Scientist: The target is a bacterial polymerase beta nucleotidyltransferase domain-containing protein: MKKHINPQEKIEQITTYLKQFHPQKIILFGSRAKGYATKHSDIDIAIDLPLDFRSQRKLKEEIEKLSGLLSVDILFMHEIDDRMQQQILKEGKILYEKE

The starting nanobody, numbered sequentially along its chain: QVQLVESGGGPVEAGGSLRLSCAASGRTLDDYVVAWFRQAPGKEREFLSVLIWSIDHTSIADSVKGRFTMSRDPAKITVYLQMNGLKPEDTAVYYCAARNKFSPLLSESESAYADWGQGTQVTVSS

The predicted pose of the binder on its target:
């Protein structure tokens, strides 16, 4: 009996886990945000959360445990250039925003 | 299951400070998030802070940011709530609670937490 991968359920689980850090914003970007995704496409998430590099690495390791077979890329908004930030804000879907 | 015991409450004058402790036993907290809540008389439990044990990351509710801080001692498997600038409005029973870090429920919701301490009373006099 095959297990079905549900990317939307996984995105929700990842978002709930990341909310525990009380970030300013969590944004889905890439193919899933633009409507081109297949069921095997990466989950690309940008997060507005200042963390040191060791904490970022630990967070990414925990996301890998949570995501299972799906590949998840995490970008920290404060660490990418302005052009990429604007592209993500323009084309992405907001999963969470602090009031 | 994690057993939690709060301590460090008591009477304190307005403007004073207290440090609450929440000691865990039975297992390590690597898979857990620990939160502080409080409940004033006649009110619902209020979320105050959360610590993700594996990463040692804390977040503090806006209502107490700047006055309260949360920390841990991994050797004692204990979390702390340092409370400064206490006001009579901070009078409440303070609770620590734990839940699995990958729970699908929101960390600010008391219903997300399966393990609770008994509570410790903080009374701030004017």
């Amino acid at each position: 009996m095959k297990k079905h991968i549900n990317p939307q359920e996984k995105i929700e689980q990842i978002t709930t886990y990341l909310k525990q850090f009380h970030p300013q914003k969590i944004i889905l970007f890439g193919s899933r945000a633009k409507g081109y995704a297949t069921k095997h496409s990466d989950i690309d998430i940008a997060i507005d959360l200042p963390l040191d590099f060791r904490s970022q690495r630990k967070l990414k390791e925990e996301i890998e445990k949570l995501s299972g077979l799906l590949s998840v890329d995490i970008l920290f908004m404060h660490e990418i250039d302005d052009r990429m930030q604007q592209q993500i804000l323009k084309e992405g879907k907001i999963l969470y925003e602090k009031e | 299951q994690v057993q939690l015991v709060e301590s460090g409450g008591g009477p304190v004058e307005a403007g004073g400070s207290l440090r609450l402790s929440c000691a865990a036993s039975g297992r390590t907290l690597d898979d857990y998030v620990v939160a502080w809540f409080r409940q004033a008389p006649g009110k619902e439990r209020e979320f105050l802070s959360v610590l993700i044990w594996s990463i040692d990351h804390t977040s503090i509710a806006d209502s107490v940011k700047g006055r309260f801080t949360m920390s841990r001692d991994p050797a004692k498997i204990t979390v702390y709530l340092q409370m400064n600038g206490l006001k009579p409005e901070d009078t409440a029973v303070y609770y620590c609670a734990a839940r699995n870090k990958f729970s699908p429920l929101l960390s600010e919701s008391e219903s997300a937490y399966a393990d609770w301490g008994q509570g410790t009373q903080v009374t701030v006099s004017s």

Colleague: Every structure and effect on binding here is computed, not measured.

Scientist: Judge the K101→Q/S103→K variant in the nanobody's CDR3: does predicted binding drop?

Colleague: Yes, it drops sharply, and the complex can no longer be modelled reliably. K101 forms a salt bridge with the target's E62, while S103 only grazes target T16. Glutamine cannot supply that charge, and lysine adds bulk at 103, but either mutation could be responsible.

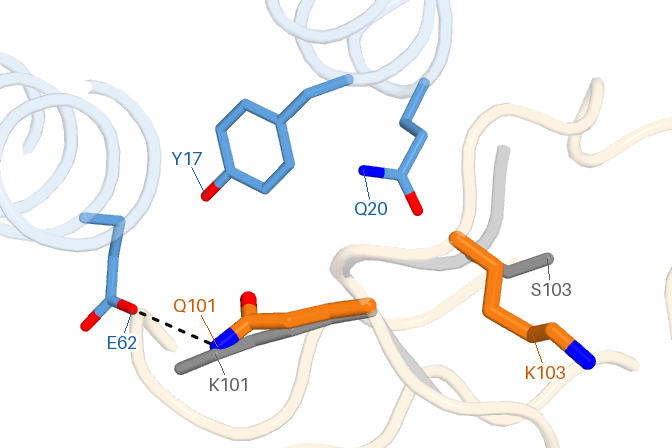
K101→Q/S103→K near target Y17, Q20 and E62, with old side chains gray, new ones orange and target residues blue. These views use one predicted model apiece and draw its polar contacts as dashes; some don't hold up in repeat predictions, and the text doesn't count them.

Scientist: Is V33→S/R99→T predicted to bind less well than the working design, still our starting sequence?

Colleague: Yes, far less well, with no dependable binding geometry. V33 in CDR1 brushes the target's Q20, and R99 in CDR3 hydrogen-bonds to it. Both replacements are small and polar, so they may leave that region poorly supported, though this round cannot separate their effects.

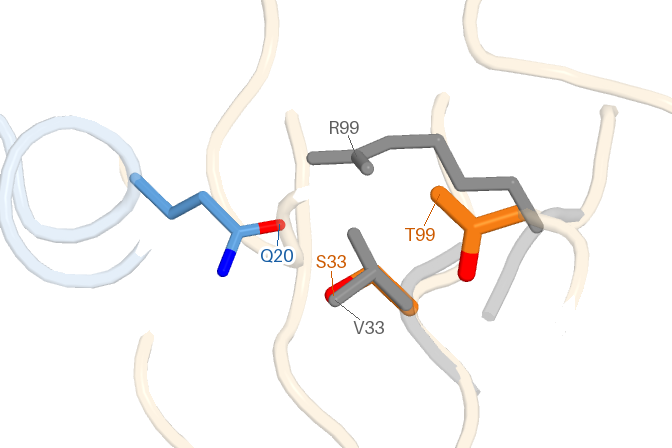
V33→S/R99→T near target Q20, with the variant overlaid on the earlier pose.

Scientist: True or false: F102→R strengthens predicted binding.

Colleague: False; it gets much weaker, and the placement becomes uncertain. F102 in CDR3 rests against Y17, E62 and L66 on the target's helices. Arginine could in principle pair with E62, but the tyrosine and leucine probably need a hydrophobic partner.

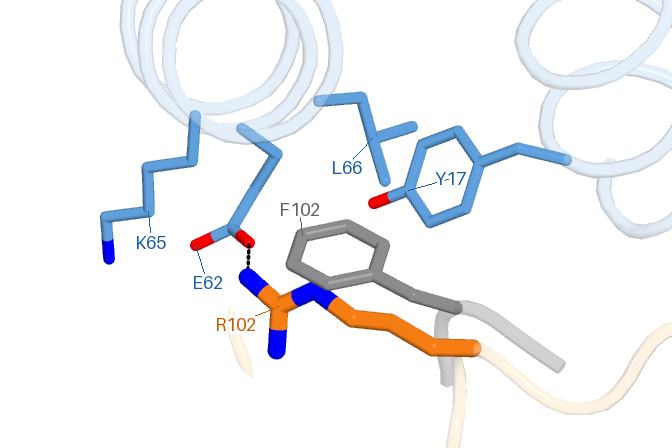
F102→R beside target Y17, E62, K65 and L66.

Scientist: Classify the predicted effect of S59→N/R99→L on binding: increased, decreased or unchanged?

Colleague: Greatly decreased, with no convincing arrangement of the chains. S59 in CDR2 hydrogen-bonds to the target's H22 and the backbone of F21, and the larger asparagine may fit less neatly. Leucine also cannot make R99's hydrogen bond to target Q20. Their shares of the loss are unknown.

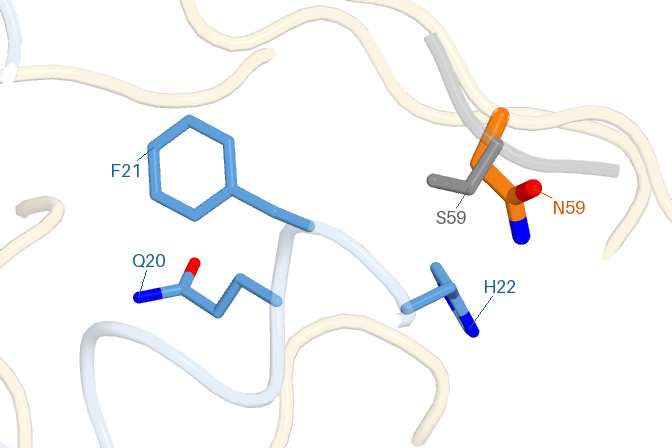
S59→N beside target Q20, F21 and H22.

Scientist: Judge R99→G on its own: does predicted binding drop?

Colleague: No, it holds about steady, and we keep the starting design. Glycine gives up the hydrogen bond to target Q20 and makes no consistent contact. That bond therefore seems dispensable, and its loss alone is unlikely to explain the earlier pairs involving position 99.

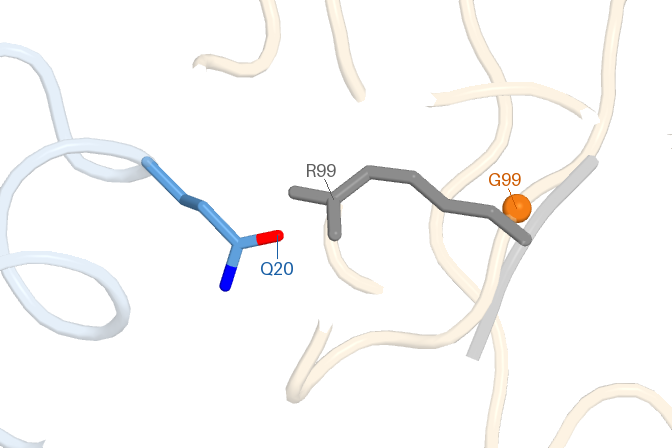
R99→G near target Q20.

Scientist: Is the I55→F variant, in CDR2, expected to bind less well than the working design?

Colleague: No, it is predicted to bind better, and becomes the working design. Both side chains nestle among the target's F21, S55, K58, L59 and E62. The broader ring plausibly fills this site more fully, meeting hydrophobic residues and the carbon stems of charged ones. The gain comes despite lost contacts: nanobody F47 leaves target H22, while nanobody S54 and S59 lose hydrogen bonds to target E62 and the F21 backbone, respectively.

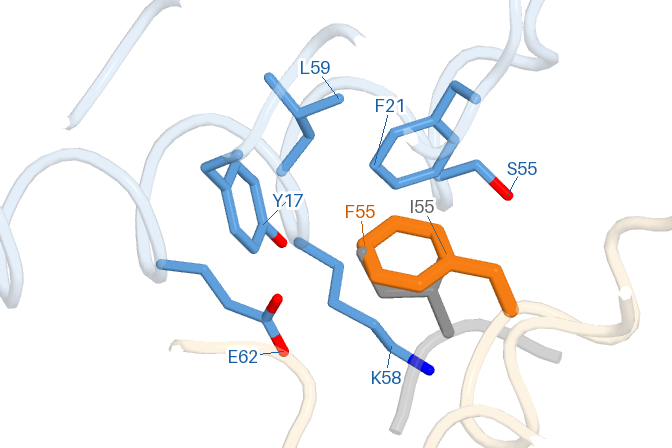
I55→F among target Y17, F21, S55, K58, L59 and E62.

Scientist: True or false: H57→Y strengthens predicted binding.

Colleague: False; it weakens greatly, and no trustworthy complex emerges. In the working design, H57 in CDR2 lies against the target's F21 and hydrogen-bonds to its backbone. Tyrosine is also aromatic, but it is longer and places its polar group differently, so it may not fit the same space.

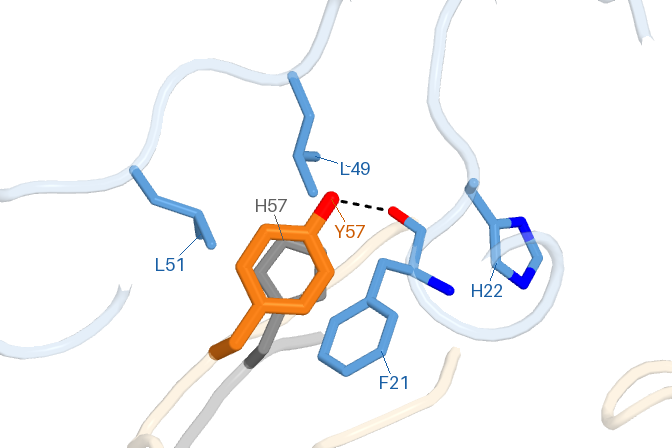
H57→Y near target F21, H22, L49 and L51.

Scientist: How would you classify the predicted effect of F55→N on binding?

Colleague: Strongly decreased, and the nanobody's position is left in doubt. A small polar amide replaces the ring lodged against target F21 and L59. That fits the idea that this site needs a substantial hydrophobic side chain.

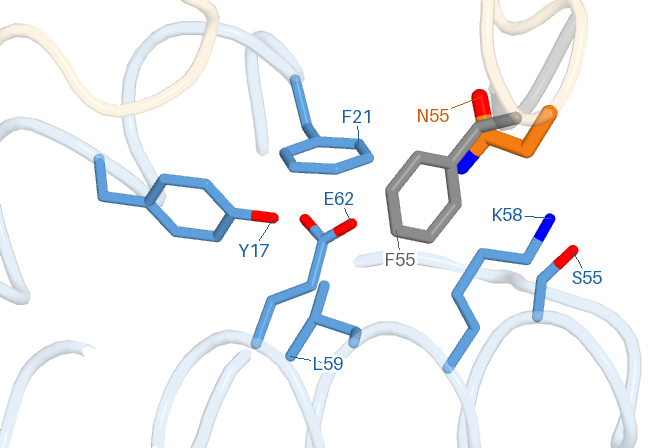
F55→N, overlaid on the earlier pose, among target Y17, F21, S55, K58, L59 and E62.

Scientist: Judge S59→Y/S107→Y: does predicted binding drop?

Colleague: Yes, it drops. Y59 still touches and hydrogen-bonds to the target's H22. In CDR3, Y107 keeps the serine's contact with target Q20 and also reaches K19. However, the nanobody's E108 loses its hydrogen bond to H22. The added bulk may disturb that polar arrangement, though neither tyrosine can be singled out.

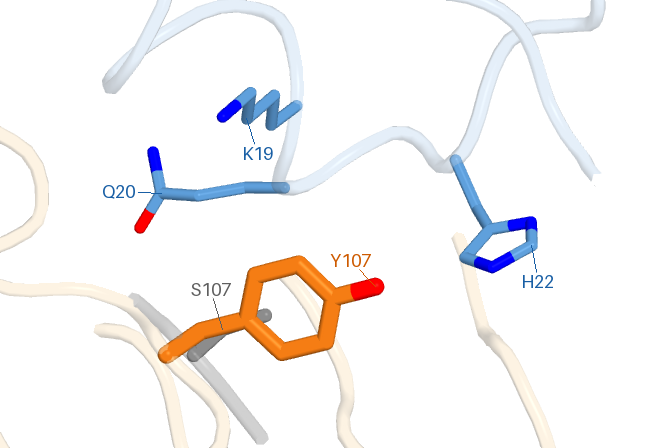
S107→Y beside target K19, Q20 and H22.

Scientist: Is S54→K/P104→Y predicted to bind less well than the working design?

Colleague: Yes, much less well, without a reliable docking position. The backbone of S54 in CDR2 hydrogen-bonds to target K58, and P104 in CDR3 skims target T16. Lysine would bring a positive charge near K58, and removing proline could loosen CDR3. Either might contribute.

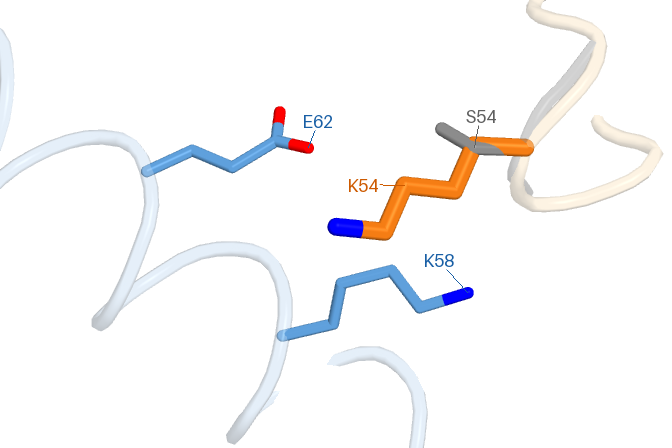
S54→K near target K58 and E62, with the variant overlaid on the earlier pose.

Scientist: True or false: S59→G strengthens predicted binding.

Colleague: False; it gets weaker. Glycine loses the serine's hydrogen bond to the target's H22 and keeps only a faint contact. The nanobody's framework residue F47 regains contact with H22, apparently without compensating. This lone mutation suggests that the serine's hydroxyl is useful.

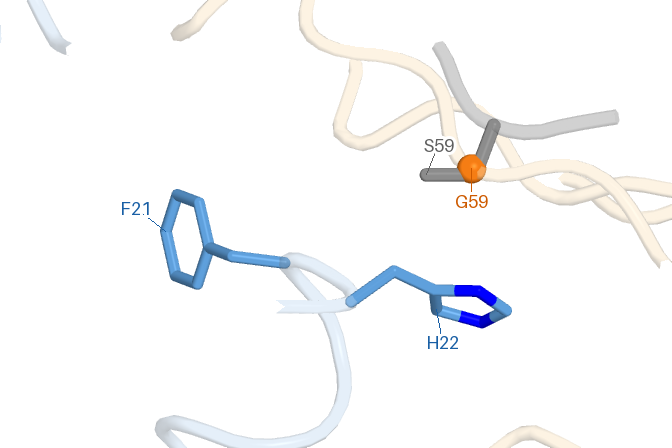
S59→G beside target F21 and H22.

Scientist: For F55→V/S59→N, is predicted binding increased, decreased or unchanged?

Colleague: Substantially decreased. V55 still meets target F21, S55 and K58 but no longer reaches L59 or E62. N59 keeps the hydrogen bond to target H22 and adds one to the Q20 backbone. Elsewhere, nanobody S54 switches its hydrogen bond from target K58 to E62, and nanobody F102 loses contact with E62. Underfilling the site at 55 is a plausible cause, but the asparagine may share responsibility.

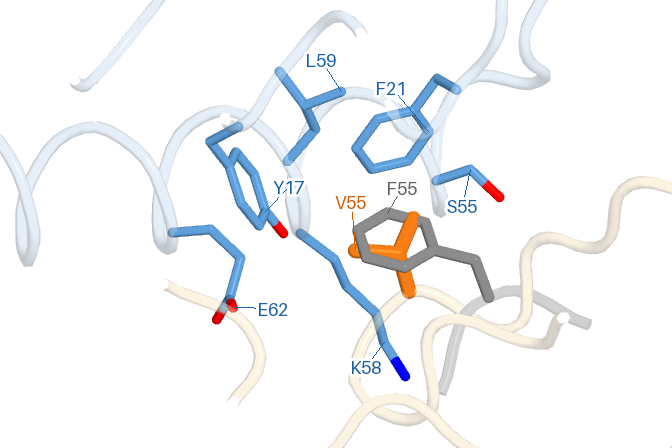
F55→V among target Y17, F21, S55, K58, L59 and E62.

Scientist: Judge V33→Y/H57→Y: does predicted binding drop?

Colleague: Yes, steeply, and the modelled arrangement is unreliable. H57→Y alone already has this effect, perhaps by disrupting the fit against target F21. Replacing V33, on the fringe of target Q20, with a large ring brings no rescue, but we learn little about that mutation itself.

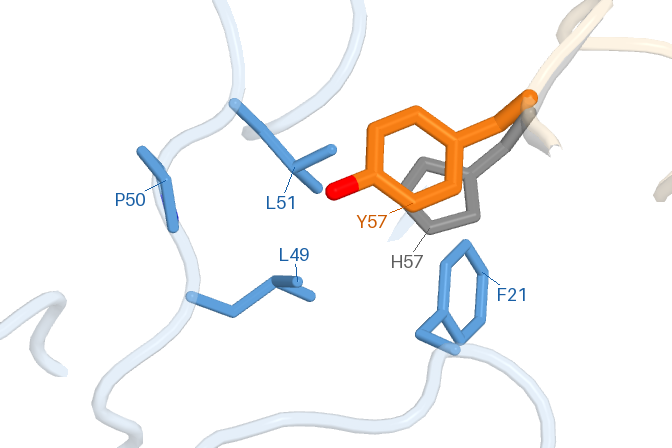
H57→Y, overlaid on the earlier pose, near target F21, L49, P50 and L51.

Scientist: Is R99→K/N100→H expected to bind less well than the working design?

Colleague: No, it is predicted to bind far better, and both CDR3 mutations join F55 in the working design. K99 preserves the hydrogen bond to target Q20, and H100 lightly touches Q20 where asparagine had no stable contact. Nanobody F102 now leans on target K65, although nanobody K101 also comes near that like charge. These modest differences do not explain so large a gain. The loop may sit more favorably, but neither mutation can take the credit alone.

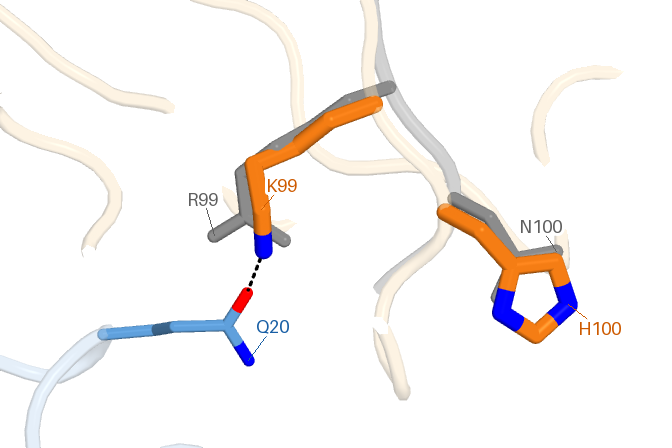
R99→K/N100→H beside target Q20.

Scientist: True or false: H57→L/E108→W strengthens predicted binding.

Colleague: False; it becomes much weaker. L57 touches the target's F21, as histidine does. In CDR3, W108 lies against target H22 but loses the glutamate's hydrogen bond to it. Even with nanobody K101 no longer near target K65, hydrophobic contact seems a poor substitute at one or both positions.

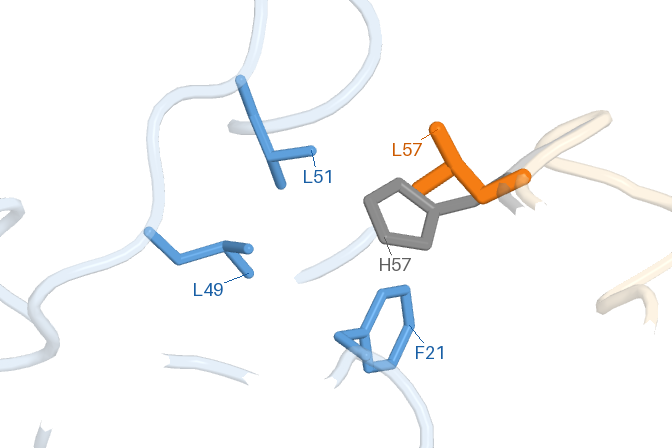
H57→L near target F21, L49 and L51.

Scientist: Classify the predicted effect of F55→I on the working design's binding.

Colleague: Decreased, so phenylalanine stays. Isoleucine touches the same target residues and restores the starting contacts of nanobody F47, S54 and S59, while S54's backbone bond to target K58 disappears. Phenylalanine is thus favored with either version of CDR3, which suggests that filling this site matters more than those restored contacts.

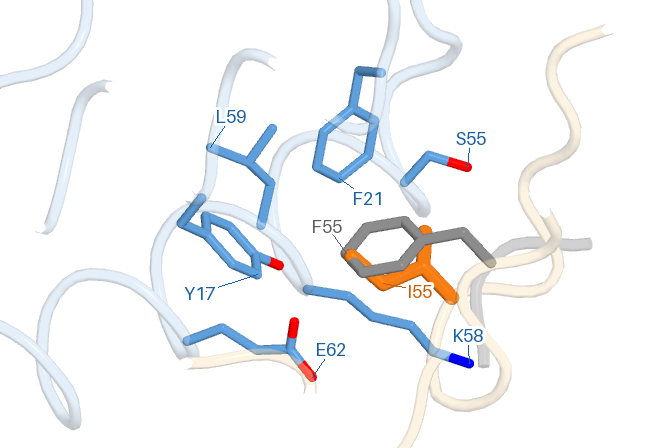
F55→I among target Y17, F21, S55, K58, L59 and E62.

Scientist: Which design comes out best overall?

Colleague: The one carrying I55→F/R99→K/N100→H, which has a confidently modelled interface and is predicted to bind far better than the start: QVQLVESGGGPVEAGGSLRLSCAASGRTLDDYVVAWFRQAPGKEREFLSVLIWSFDHTSIADSVKGRFTMSRDPAKITVYLQMNGLKPEDTAVYYCAAKHKFSPLLSESESAYADWGQGTQVTVSS

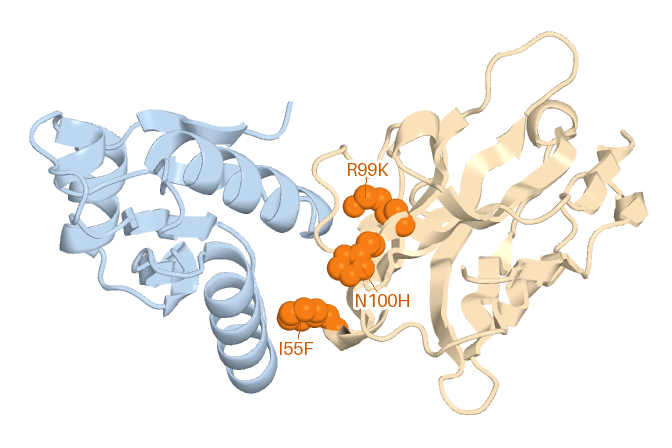
The final complex, with the target pale blue, the nanobody pale orange and side chains that differ from the start as orange spheres.

Scientist: What does this target want from a binder?

Colleague: The predictions favor aromatic side chains against its helices: the nanobody's F55 against target F21 and L59, and F102 against target Y17, K65 and L66. Isoleucine is second best at 55, while asparagine there or arginine at 102 is strongly disfavored.

Around those anchors, they favor keeping the nanobody's H57 against target F21 and a small hydrogen-bonding serine at 59 beside target H22. The nanobody's E108, bonded to H22, and K101, paired with target E62, also look worth keeping, although both are changed only alongside other mutations. Near target Q20, the favored combination is the nanobody's K99 with H100.

Avoid tyrosine at 57 and glycine at 59, and be wary of adding bulk around the target's H22, since extra contacts alone do not ensure better predicted binding.